# Fitting a nanobody to a DtxR-type domain

This site on an HTH dtxR-type domain-containing protein from Bacillota posed a problem of mixed chemistry. Its helices displayed aromatic and aliphatic side chains among charges of both signs, so a binder had to cover greasy surface while accommodating groups that prefer water.

Target: MRTRESEEMYLETILLLKKKKGNVRSVDVVEELGYAKSSVSRAVNLLIQKGYVNMDRNGDLTLTASGEEKASSVFERHYYITRALIKIGADAALAEANACRIEHVVSDDMFELIKKFAACD

Starting nanobody: EVQLLESGGGEVQPGGSLRLSCAASGFEFDDRSASWYRQAPGKQREWVSTIIILGFTFYAESVKGRFTISRDNAKNTLYLQMSSLRAEDTAVYYCATSRSKFVKDTGSGFLYWGQGTLVTVKP

Predicted starting complex, target first:
Amino acid sequence: MRTRESEEMYLETILLLKKKKGNVRSVDVVEELGYAKSSVSRAVNLLIQKGYVNMDRNGDLTLTASGEEKASSVFERHYYITRALIKIGADAALAEANACRIEHVVSDDMFELIKKFAACD
Amino acid sequence: EVQLLESGGGEVQPGGSLRLSCAASGFEFDDRSASWYRQAPGKQREWVSTIIILGFTFYAESVKGRFTISRDNAKNTLYLQMSSLRAEDTAVYYCATSRSKFVKDTGSGFLYWGQGTLVTVKP
């Protein structure tokens, strides 16, 4: 899970934490995900290098515009894939659990088809 | 200790409205997936509605347009606003929430349950 899927998970986590608290540091991400401190440190540094995350002198993490866009797009995937799975007959718990497994790996072209299907009344 | 306590059930005439509440203690709803289920006498428990991360909502087809799920994190309470009630809505309504704080985490799939509140829609 040290792939594009991993990066998206970290960005989502930082976004959610920022909505709950004013200051978010790497330790907050460690506590939230339950991952090793060294793994979180490496992932955060990579996201900073890629321009998705900023860290100030106090260690406070913020998302850049591109980081926020990337995190938000994963939440959109989560919503529409969950909605689609419910539409084919899954209960909400089953749908959401499997949306979490699918959302990071489905191609953009396939997602647009899923979204159209889910949006139909 | 994790507890969910439903309230707001009662008797109502067809076409009437009720608002169910589910107060949580021992944990915070926050961004957890939280759901309403119901069980009519002699039937299996069925899913009614779910609210998830960022406030996205989902509804069973049978209640879509009539029920509204919401959550007030400041009060740590989940709500179900029911309107246009029908006799077939008669059931014990249960609040449930994910054991995992992040549903997208691979650890999700276990639910905590409340004890239920009875809704009776008179024929």
């Amino acid at each position: 899970m040290r792939t594009r899927e991993s990066e998206e998970m970290y960005l989502e986590t930082i976004l959610l934490l920022k909505k709950k608290k004013g200051n978010v540091r790497s330790v907050d991400v460690v506590e939230e995900l339950g991952y090793a401190k060294s793994s979180v440190s490496r992932a955060v540094n990579l996201l900073i290098q890629k321009g998705y995350v900023n860290m100030d002198r106090n260690g406070d993490l913020t998302l850049t515009a591109s980081g926020e866009e990337k995190a938000s797009s994963v939440f959109e995937r989560h919503y529409y894939i969950t909605r689609a799975l419910i539409k084919i007959g899954a209960d909400a718990a089953l749908a959401e659990a499997n949306a979490c497994r699918i959302e990071h790996v489905v191609s953009d072209d396939m997602f647009e088809l899923i979204k159209k299907f889910a949006a139909c009344d | 200790e994790v507890q969910l306590l439903e309230s707001g059930g009662g008797e109502v005439q067809p076409g009437g409205s009720l608002r169910l509440s589910c107060a949580a203690s021992g944990f915070e709803f926050d961004d957890r997936s939280a759901s309403w289920y119901r069980q009519a006498p002699g039937k299996q428990r069925e899913w009614v509605s779910t609210i998830i991360i960022l406030g996205f909502t989902f509804y069973a087809e049978s209640v879509k347009g009539r029920f509204t799920i919401s959550r007030d994190n400041a009060k740590n309470t989940l709500y179900l606003q029911m309107s246009s009630l029908r006799a077939e809505d008669t059931a014990v309504y249960y609040c449930a929430t994910s054991r995992s704080k992040f549903v997208k985490d691979t650890g999700s799939g276990f639910l905590y349950w409340g004890q239920g509140t009875l809704v009776t829609v008179k024929p």

Every structure and binding effect described here was computed, not measured. Numbering runs sequentially along each chain, without an antibody scheme. Mutations were always in the binder, and each trial was built on and compared with the best design so far, called the reference.

(1) Leu54→Trp enlarged a CDR2 residue that lay against target Lys19 and Phe75. Set against the reference, the variant's predicted binding was inferior. No reliable pose emerged, so crowding by the indole was only a guess.

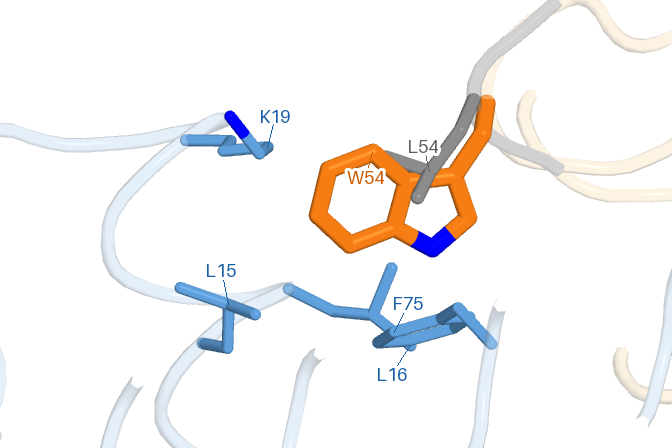
Leu54→Trp near target Lys19 and Phe75, with the old side chain gray, the new one orange and target residues blue. Dashes in these pictures mark polar contacts in a single prediction; the text follows the consensus of the predictions, so the two can differ.

(2) Phe58→Leu removed a CDR2 ring that touched target Tyr79, Thr82, Arg83 and Ile86. Predicted affinity improved, and this became the reference. Leucine kept all but Ile86, and binder Ile52 reached target Tyr79, suggesting that the smaller side chain let the loop settle better.

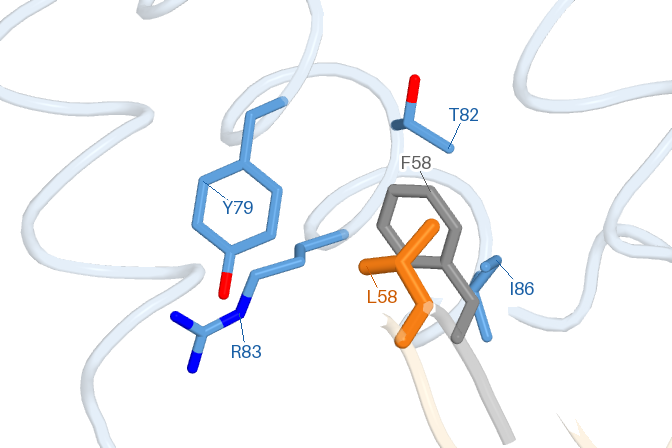
Phe58→Leu beside target Tyr79, Thr82, Arg83 and Ile86.

(3) Phe56→Tyr + Leu58→Asp + Lys104→Ile + Phe110→Pro changed residues contacting, respectively, target Phe75 and Tyr79, the Tyr79/Thr82/Arg83 patch, the Leu33 backbone, and Ala93. Relative to the reference, it was predicted to bind far worse. It could not be placed confidently; burying a carboxylate at 58 was one plausible cost.

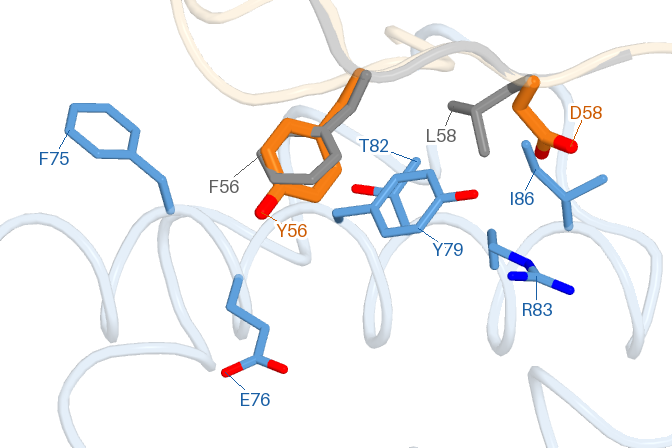
Phe56→Tyr + Leu58→Asp laid onto the earlier pose, near target Phe75, Tyr79 and Arg83.

(4) Phe56→Tyr + Gly109→Val altered the ring on target Phe75 and Tyr79 and a CDR3 glycine that grazed target Ala93. Introducing the pair raised computed binding, and both were carried forward. Tyrosine kept the ring's partners, while valine covered target Ala93 and Leu94. The added nonpolar contact probably helped, although neither mutation was tested alone.

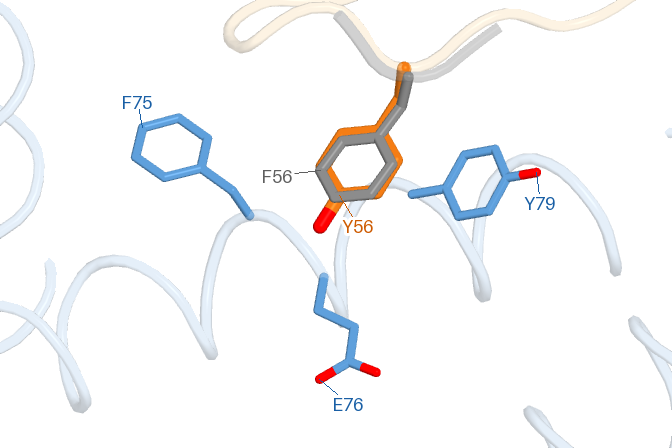
Phe56→Tyr beside target Phe75, Glu76 and Tyr79.

(5) Tyr56→Phe + Phe102→Ser changed that same ring and a CDR3 ring resting on target Glu12, Thr13, Leu16 and Leu33. Together they disfavored predicted binding. Phe56 retained its aromatic partners, but Ser102 only brushed target Cys100, so lost CDR3 packing may have contributed.

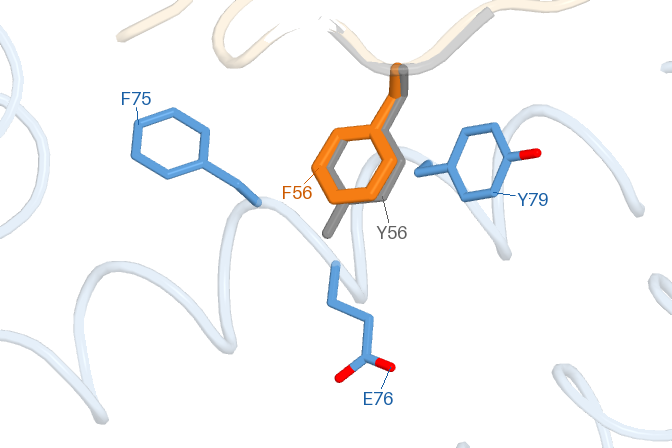
Tyr56→Phe beside target Phe75, Glu76 and Tyr79.

(6) Asp30→Ser + Ile53→Leu + Leu58→Lys + Phe102→Leu replaced residues touching, in turn, target Lys20, Leu16 and Phe75, the Arg83 patch, and the surface around Thr13. The variant was expected to bind much less tightly than the reference. No dependable pose resulted; a lysine facing target Arg83 was one suspect.

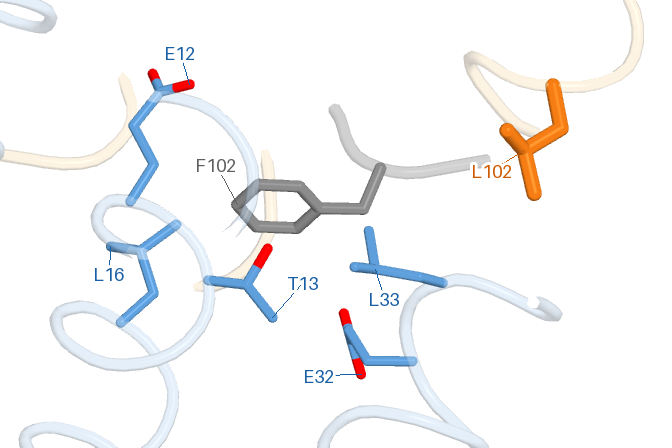
Phe102→Leu laid onto the earlier pose, near target Thr13, Leu16 and Leu33.

(7) Glu28→Asp shortened a CDR1 acid with no persistent target contact. Its computed binding was indistinguishable from that of the reference, which stayed unchanged. Aspartate found no steady partner either, presumably explaining the tie.

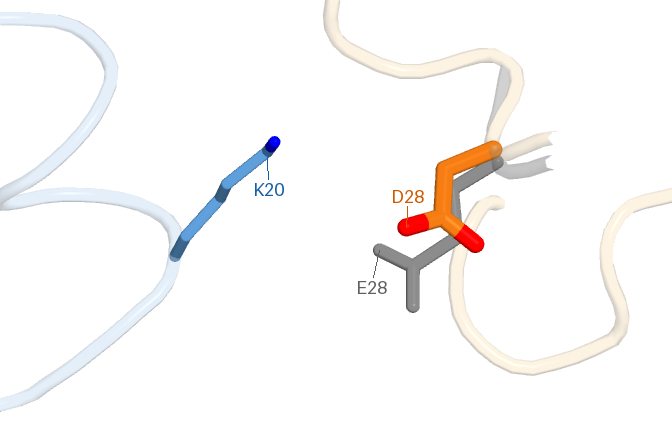
Glu28→Asp with target Lys20.

(8) Phe102→Pro + Val103→Pro replaced the ring on the target's Thr13/Leu16 surface and a valine without a stable partner. Predicted affinity diminished. Pro102 skimmed target Cys100, Pro103 met target Glu12, and binder Val109 left target Leu94. Consecutive prolines may have constrained the loop without making up for the lost packing.

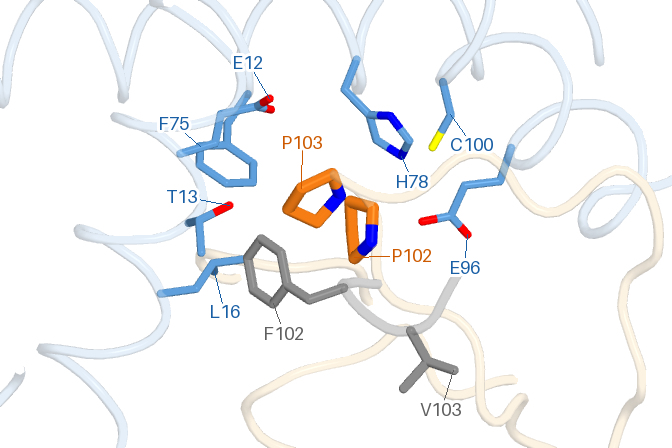
Phe102→Pro + Val103→Pro near target Glu12 and Cys100, with the old binder laid onto the new pose.

(9) Asp31→Met + Tyr56→Phe + Lys101→Asp + Phe102→Leu altered the rings on target Phe75 and Leu16, along with residues salt-bridged to target Lys20 (from 31) and Glu12 and Glu103 (from 101). The variant was predicted to bind worse than the reference. Met31 spread over target Leu16, Leu17, Lys20 and Glu32, but Asp101 also sat near Glu32. Lost ion pairs and repulsion probably outweighed the new packing.

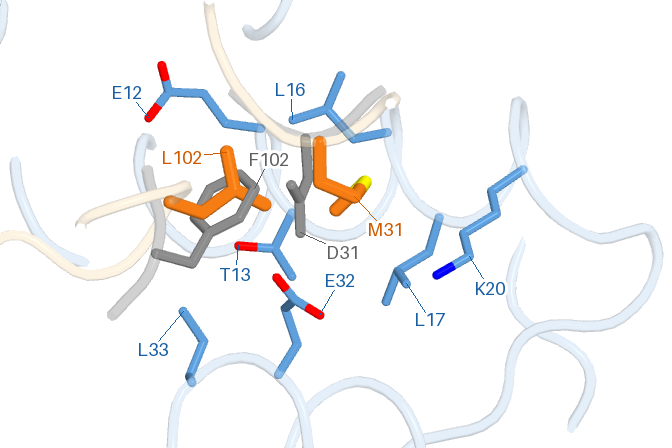
Asp31→Met + Phe102→Leu near target Thr13, Leu16, Lys20 and Glu32.

(10) Glu28→Lys + Tyr56→Ser + Phe102→Thr + Leu111→Gln changed the unpaired acid, those same two rings, and a leucine on target Ala93. Introducing them lowered modelled binding. Ser56 kept target Tyr79 but lost Phe75, and Thr102 made only glancing contacts, pointing to reduced hydrophobic burial.

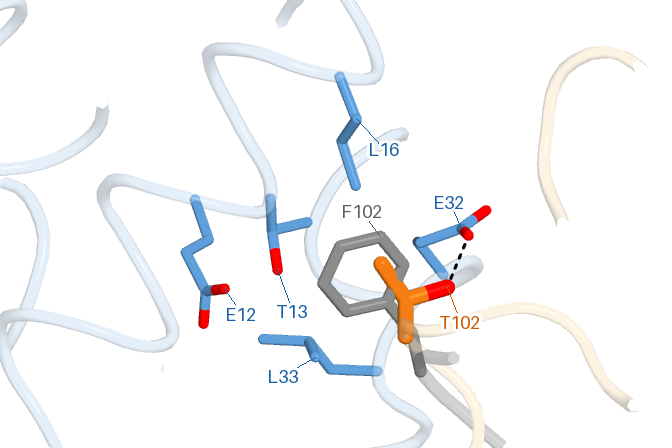
Phe102→Thr near target Thr13, Leu16, Glu32 and Leu33.

(11) Leu58→Lys changed only the residue on target Tyr79, Thr82 and Arg83. It strongly disfavored predicted binding, and no convincing pose remained. A positive charge beside target Arg83, replacing nonpolar packing, was the likely cause and could by itself have accounted for trial 6.

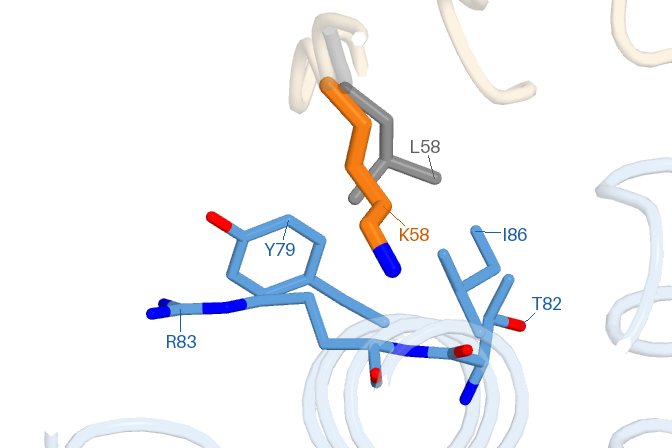
Leu58→Lys laid onto the earlier pose, beside target Tyr79, Thr82 and Arg83.

(12) Asp30→Glu + Asp31→Glu + Leu54→His + Val109→Ile changed two acids at target Lys20, the leucine on target Lys19 and Phe75, and the valine on target Ala93 and Leu94. The variant was expected to bind far less tightly. The acids and Ile109 kept their partners. His54 hydrogen-bonded to the target's Phe75 backbone but left Lys19, while binder Ile53 lost target Phe75 and binder Ile52 lost target Glu96. Disturbed CDR2 packing seemed the best explanation.

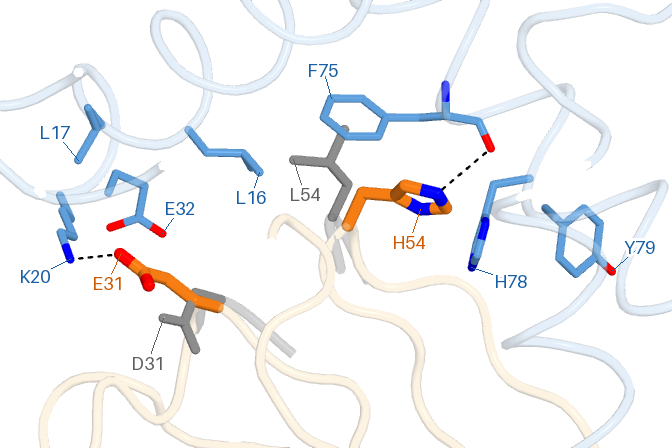
Asp31→Glu + Leu54→His near target Lys20, Glu32 and Phe75.

(13) Asp30→Trp + Ser33→Arg + Leu54→Gln + Leu58→Gln replaced a contact with target Lys20, a hydrogen bond to target Glu96, and both CDR2 leucines along the target's Phe75–Arg83 stretch. Predicted affinity fell sharply. Arg33 formed a salt bridge with target Glu96 and both glutamines found backbone hydrogen bonds, but the pose shifted. Framework Tyr37 and Trp47 lost their hold on the target, a cost the new polar bonds apparently did not repay.

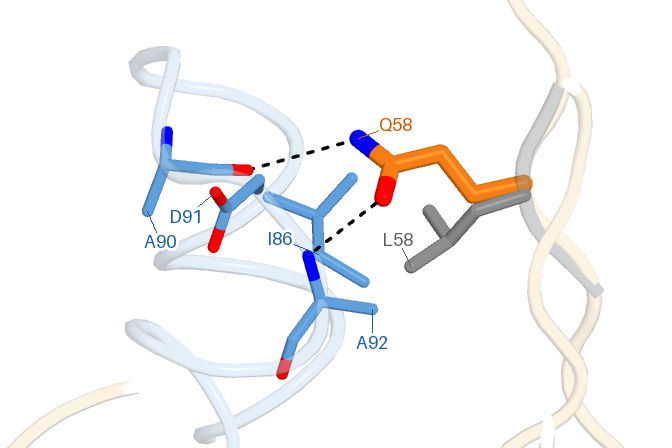
Leu58→Gln near target Ile86, Ala90 and Ala92, with the old binder laid onto the new pose.

(14) Leu58→Ile moved the branch point of the side chain on target Tyr79, Thr82 and Arg83. It was predicted to bind about the same, and leucine stayed. Isoleucine kept those contacts and added target Ile86, suggesting that either aliphatic shape fitted.

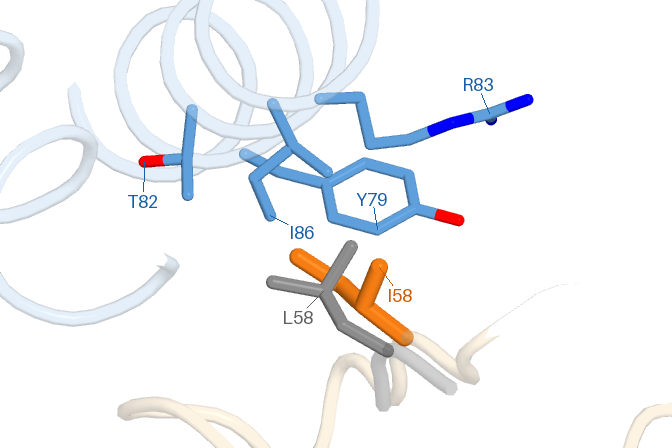
Leu58→Ile beside target Tyr79, Thr82, Arg83 and Ile86.

(15) Glu28→Asp + Thr57→Leu + Ser98→Arg + Phe102→Pro changed two residues without steady contacts (28 and 98), one grazing target Tyr79, and the ring on the target's Thr13/Leu16 surface. Introducing them raised predicted binding, making this the reference. Asp28 paired with target Lys20, Arg98 lay along target Ala93 and Ala97, and binder Lys104 hydrogen-bonded to the target's Leu33 backbone. Leu57 and Pro102 touched only lightly, and binder Val103 now covered target Thr13 and Leu16. A rearranged CDR3 may have compensated for the missing ring, but no single mutation could be credited.

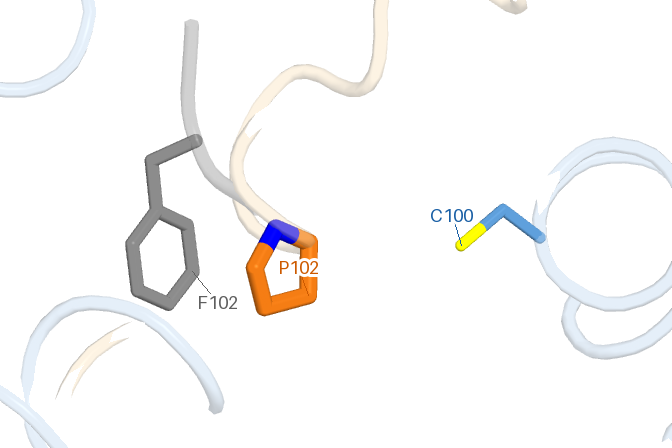
Phe102→Pro near target Cys100, with the old binder laid onto the new pose.

(16) Asp28→Thr + Lys101→Arg + Lys104→Arg + Asp105→Arg replaced residues that engaged, respectively, target Lys20, Glu32, Leu33 and Tyr35, and Cys100. The set disfavored computed binding. Binder Arg101 and Arg104 paired instead with target Glu12 and Glu5, while Thr28 and Arg105 had no lasting partners. The new salt bridges seemed a poor exchange for the old contacts.

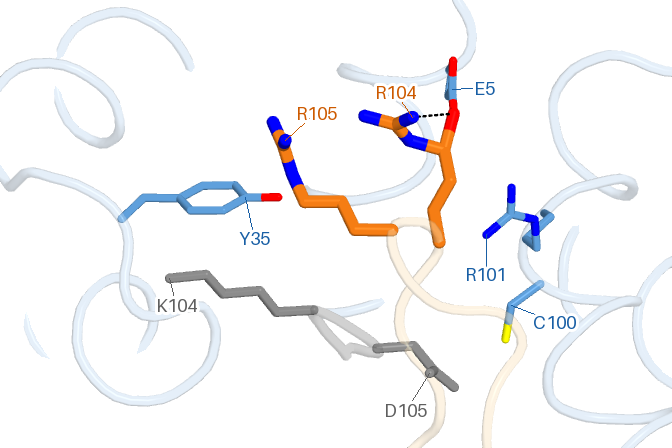
Lys104→Arg + Asp105→Arg near target Glu5, Tyr35, Cys100 and Arg101, with the old binder laid onto the new pose.

(17) Tyr56→Val + Val103→Tyr + Ser108→Tyr + Leu111→Ile altered residues on, in turn, the target's Phe75/Glu76/Tyr79 patch, Thr13 and Leu16, Ala97 (marginally), and Ala93. The variant was expected to bind much more weakly than the reference. Without a trustworthy pose, losing the ring at 56 and crowding CDR3 were both only possibilities.

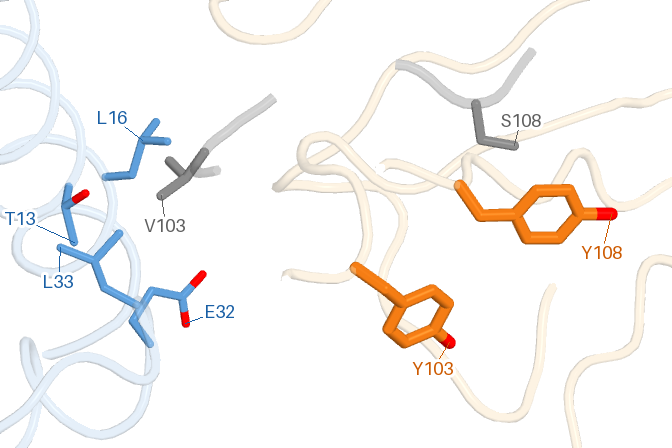
Val103→Tyr + Ser108→Tyr laid onto the earlier pose, with target Thr13, Leu16, Glu32 and Leu33.

(18) Asp30→Thr + Tyr56→Asn + Leu57→Arg + Asp105→Tyr changed light contacts with target Lys20 and Tyr79 (from 30 and 57), the ring on the target's Phe75 patch, and an acid against target Cys100. Compared with the reference, predicted binding was inferior. Asn56 retained only target Tyr79, and binder Asp28 and Lys104 released target Lys20 and Leu33, so the cost was probably spread over several loops.

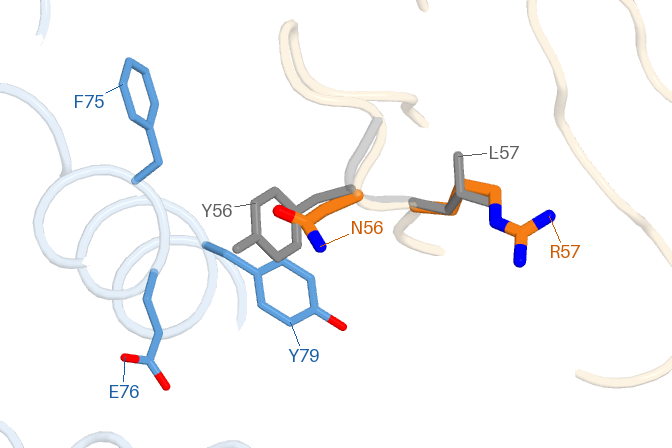
Tyr56→Asn + Leu57→Arg beside target Phe75, Glu76 and Tyr79.

The best design came from trial 15 and was predicted to bind far better than the start, through a confidently modelled interface. It carried Glu28→Asp + Phe56→Tyr + Thr57→Leu + Phe58→Leu + Ser98→Arg + Phe102→Pro + Gly109→Val.

Final nanobody: EVQLLESGGGEVQPGGSLRLSCAASGFDFDDRSASWYRQAPGKQREWVSTIIILGYLLYAESVKGRFTISRDNAKNTLYLQMSSLRAEDTAVYYCATRRSKPVKDTGSVFLYWGQGTLVTVKP

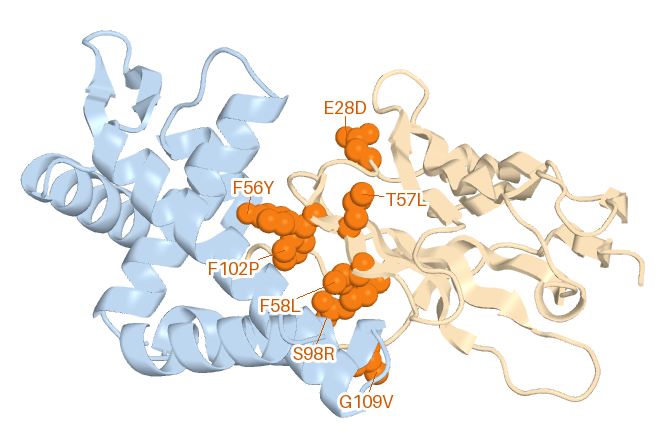
The final complex, with the target pale blue, the binder pale orange and side chains that differ from the start as orange spheres.

The predictions favored a hydrophobic CDR2 along the target's Phe75–Arg83 stretch: isoleucines at 52 and 53, leucine at 54, an aromatic ring at 56, and leucine or isoleucine at 58. Single mutations supported only the preferences at 54 and 58; the rest were inferred from contacts and combined changes. Nearby, binder Trp47 covered target Ile86 and Ala92, while binder Arg98, Val109 and Leu111 gathered around target Ala93. The target's Thr13/Leu16 surface appeared to want nonpolar cover, supplied by binder Phe102 or Val103 depending on the loop's arrangement.

Around this packing, the favored design matched polar partners. Binder Asp28 and Asp31 met target Lys20, and binder Lys101 met target Glu32. Binder Ser33, Tyr37 and Lys104 hydrogen-bonded to target Glu96, Asp91 and the Leu33 backbone, respectively. The predictions argued against charge at 58, bulky or polar replacements at 54, small residues at 56, and new polar bonds gained at the expense of established packing.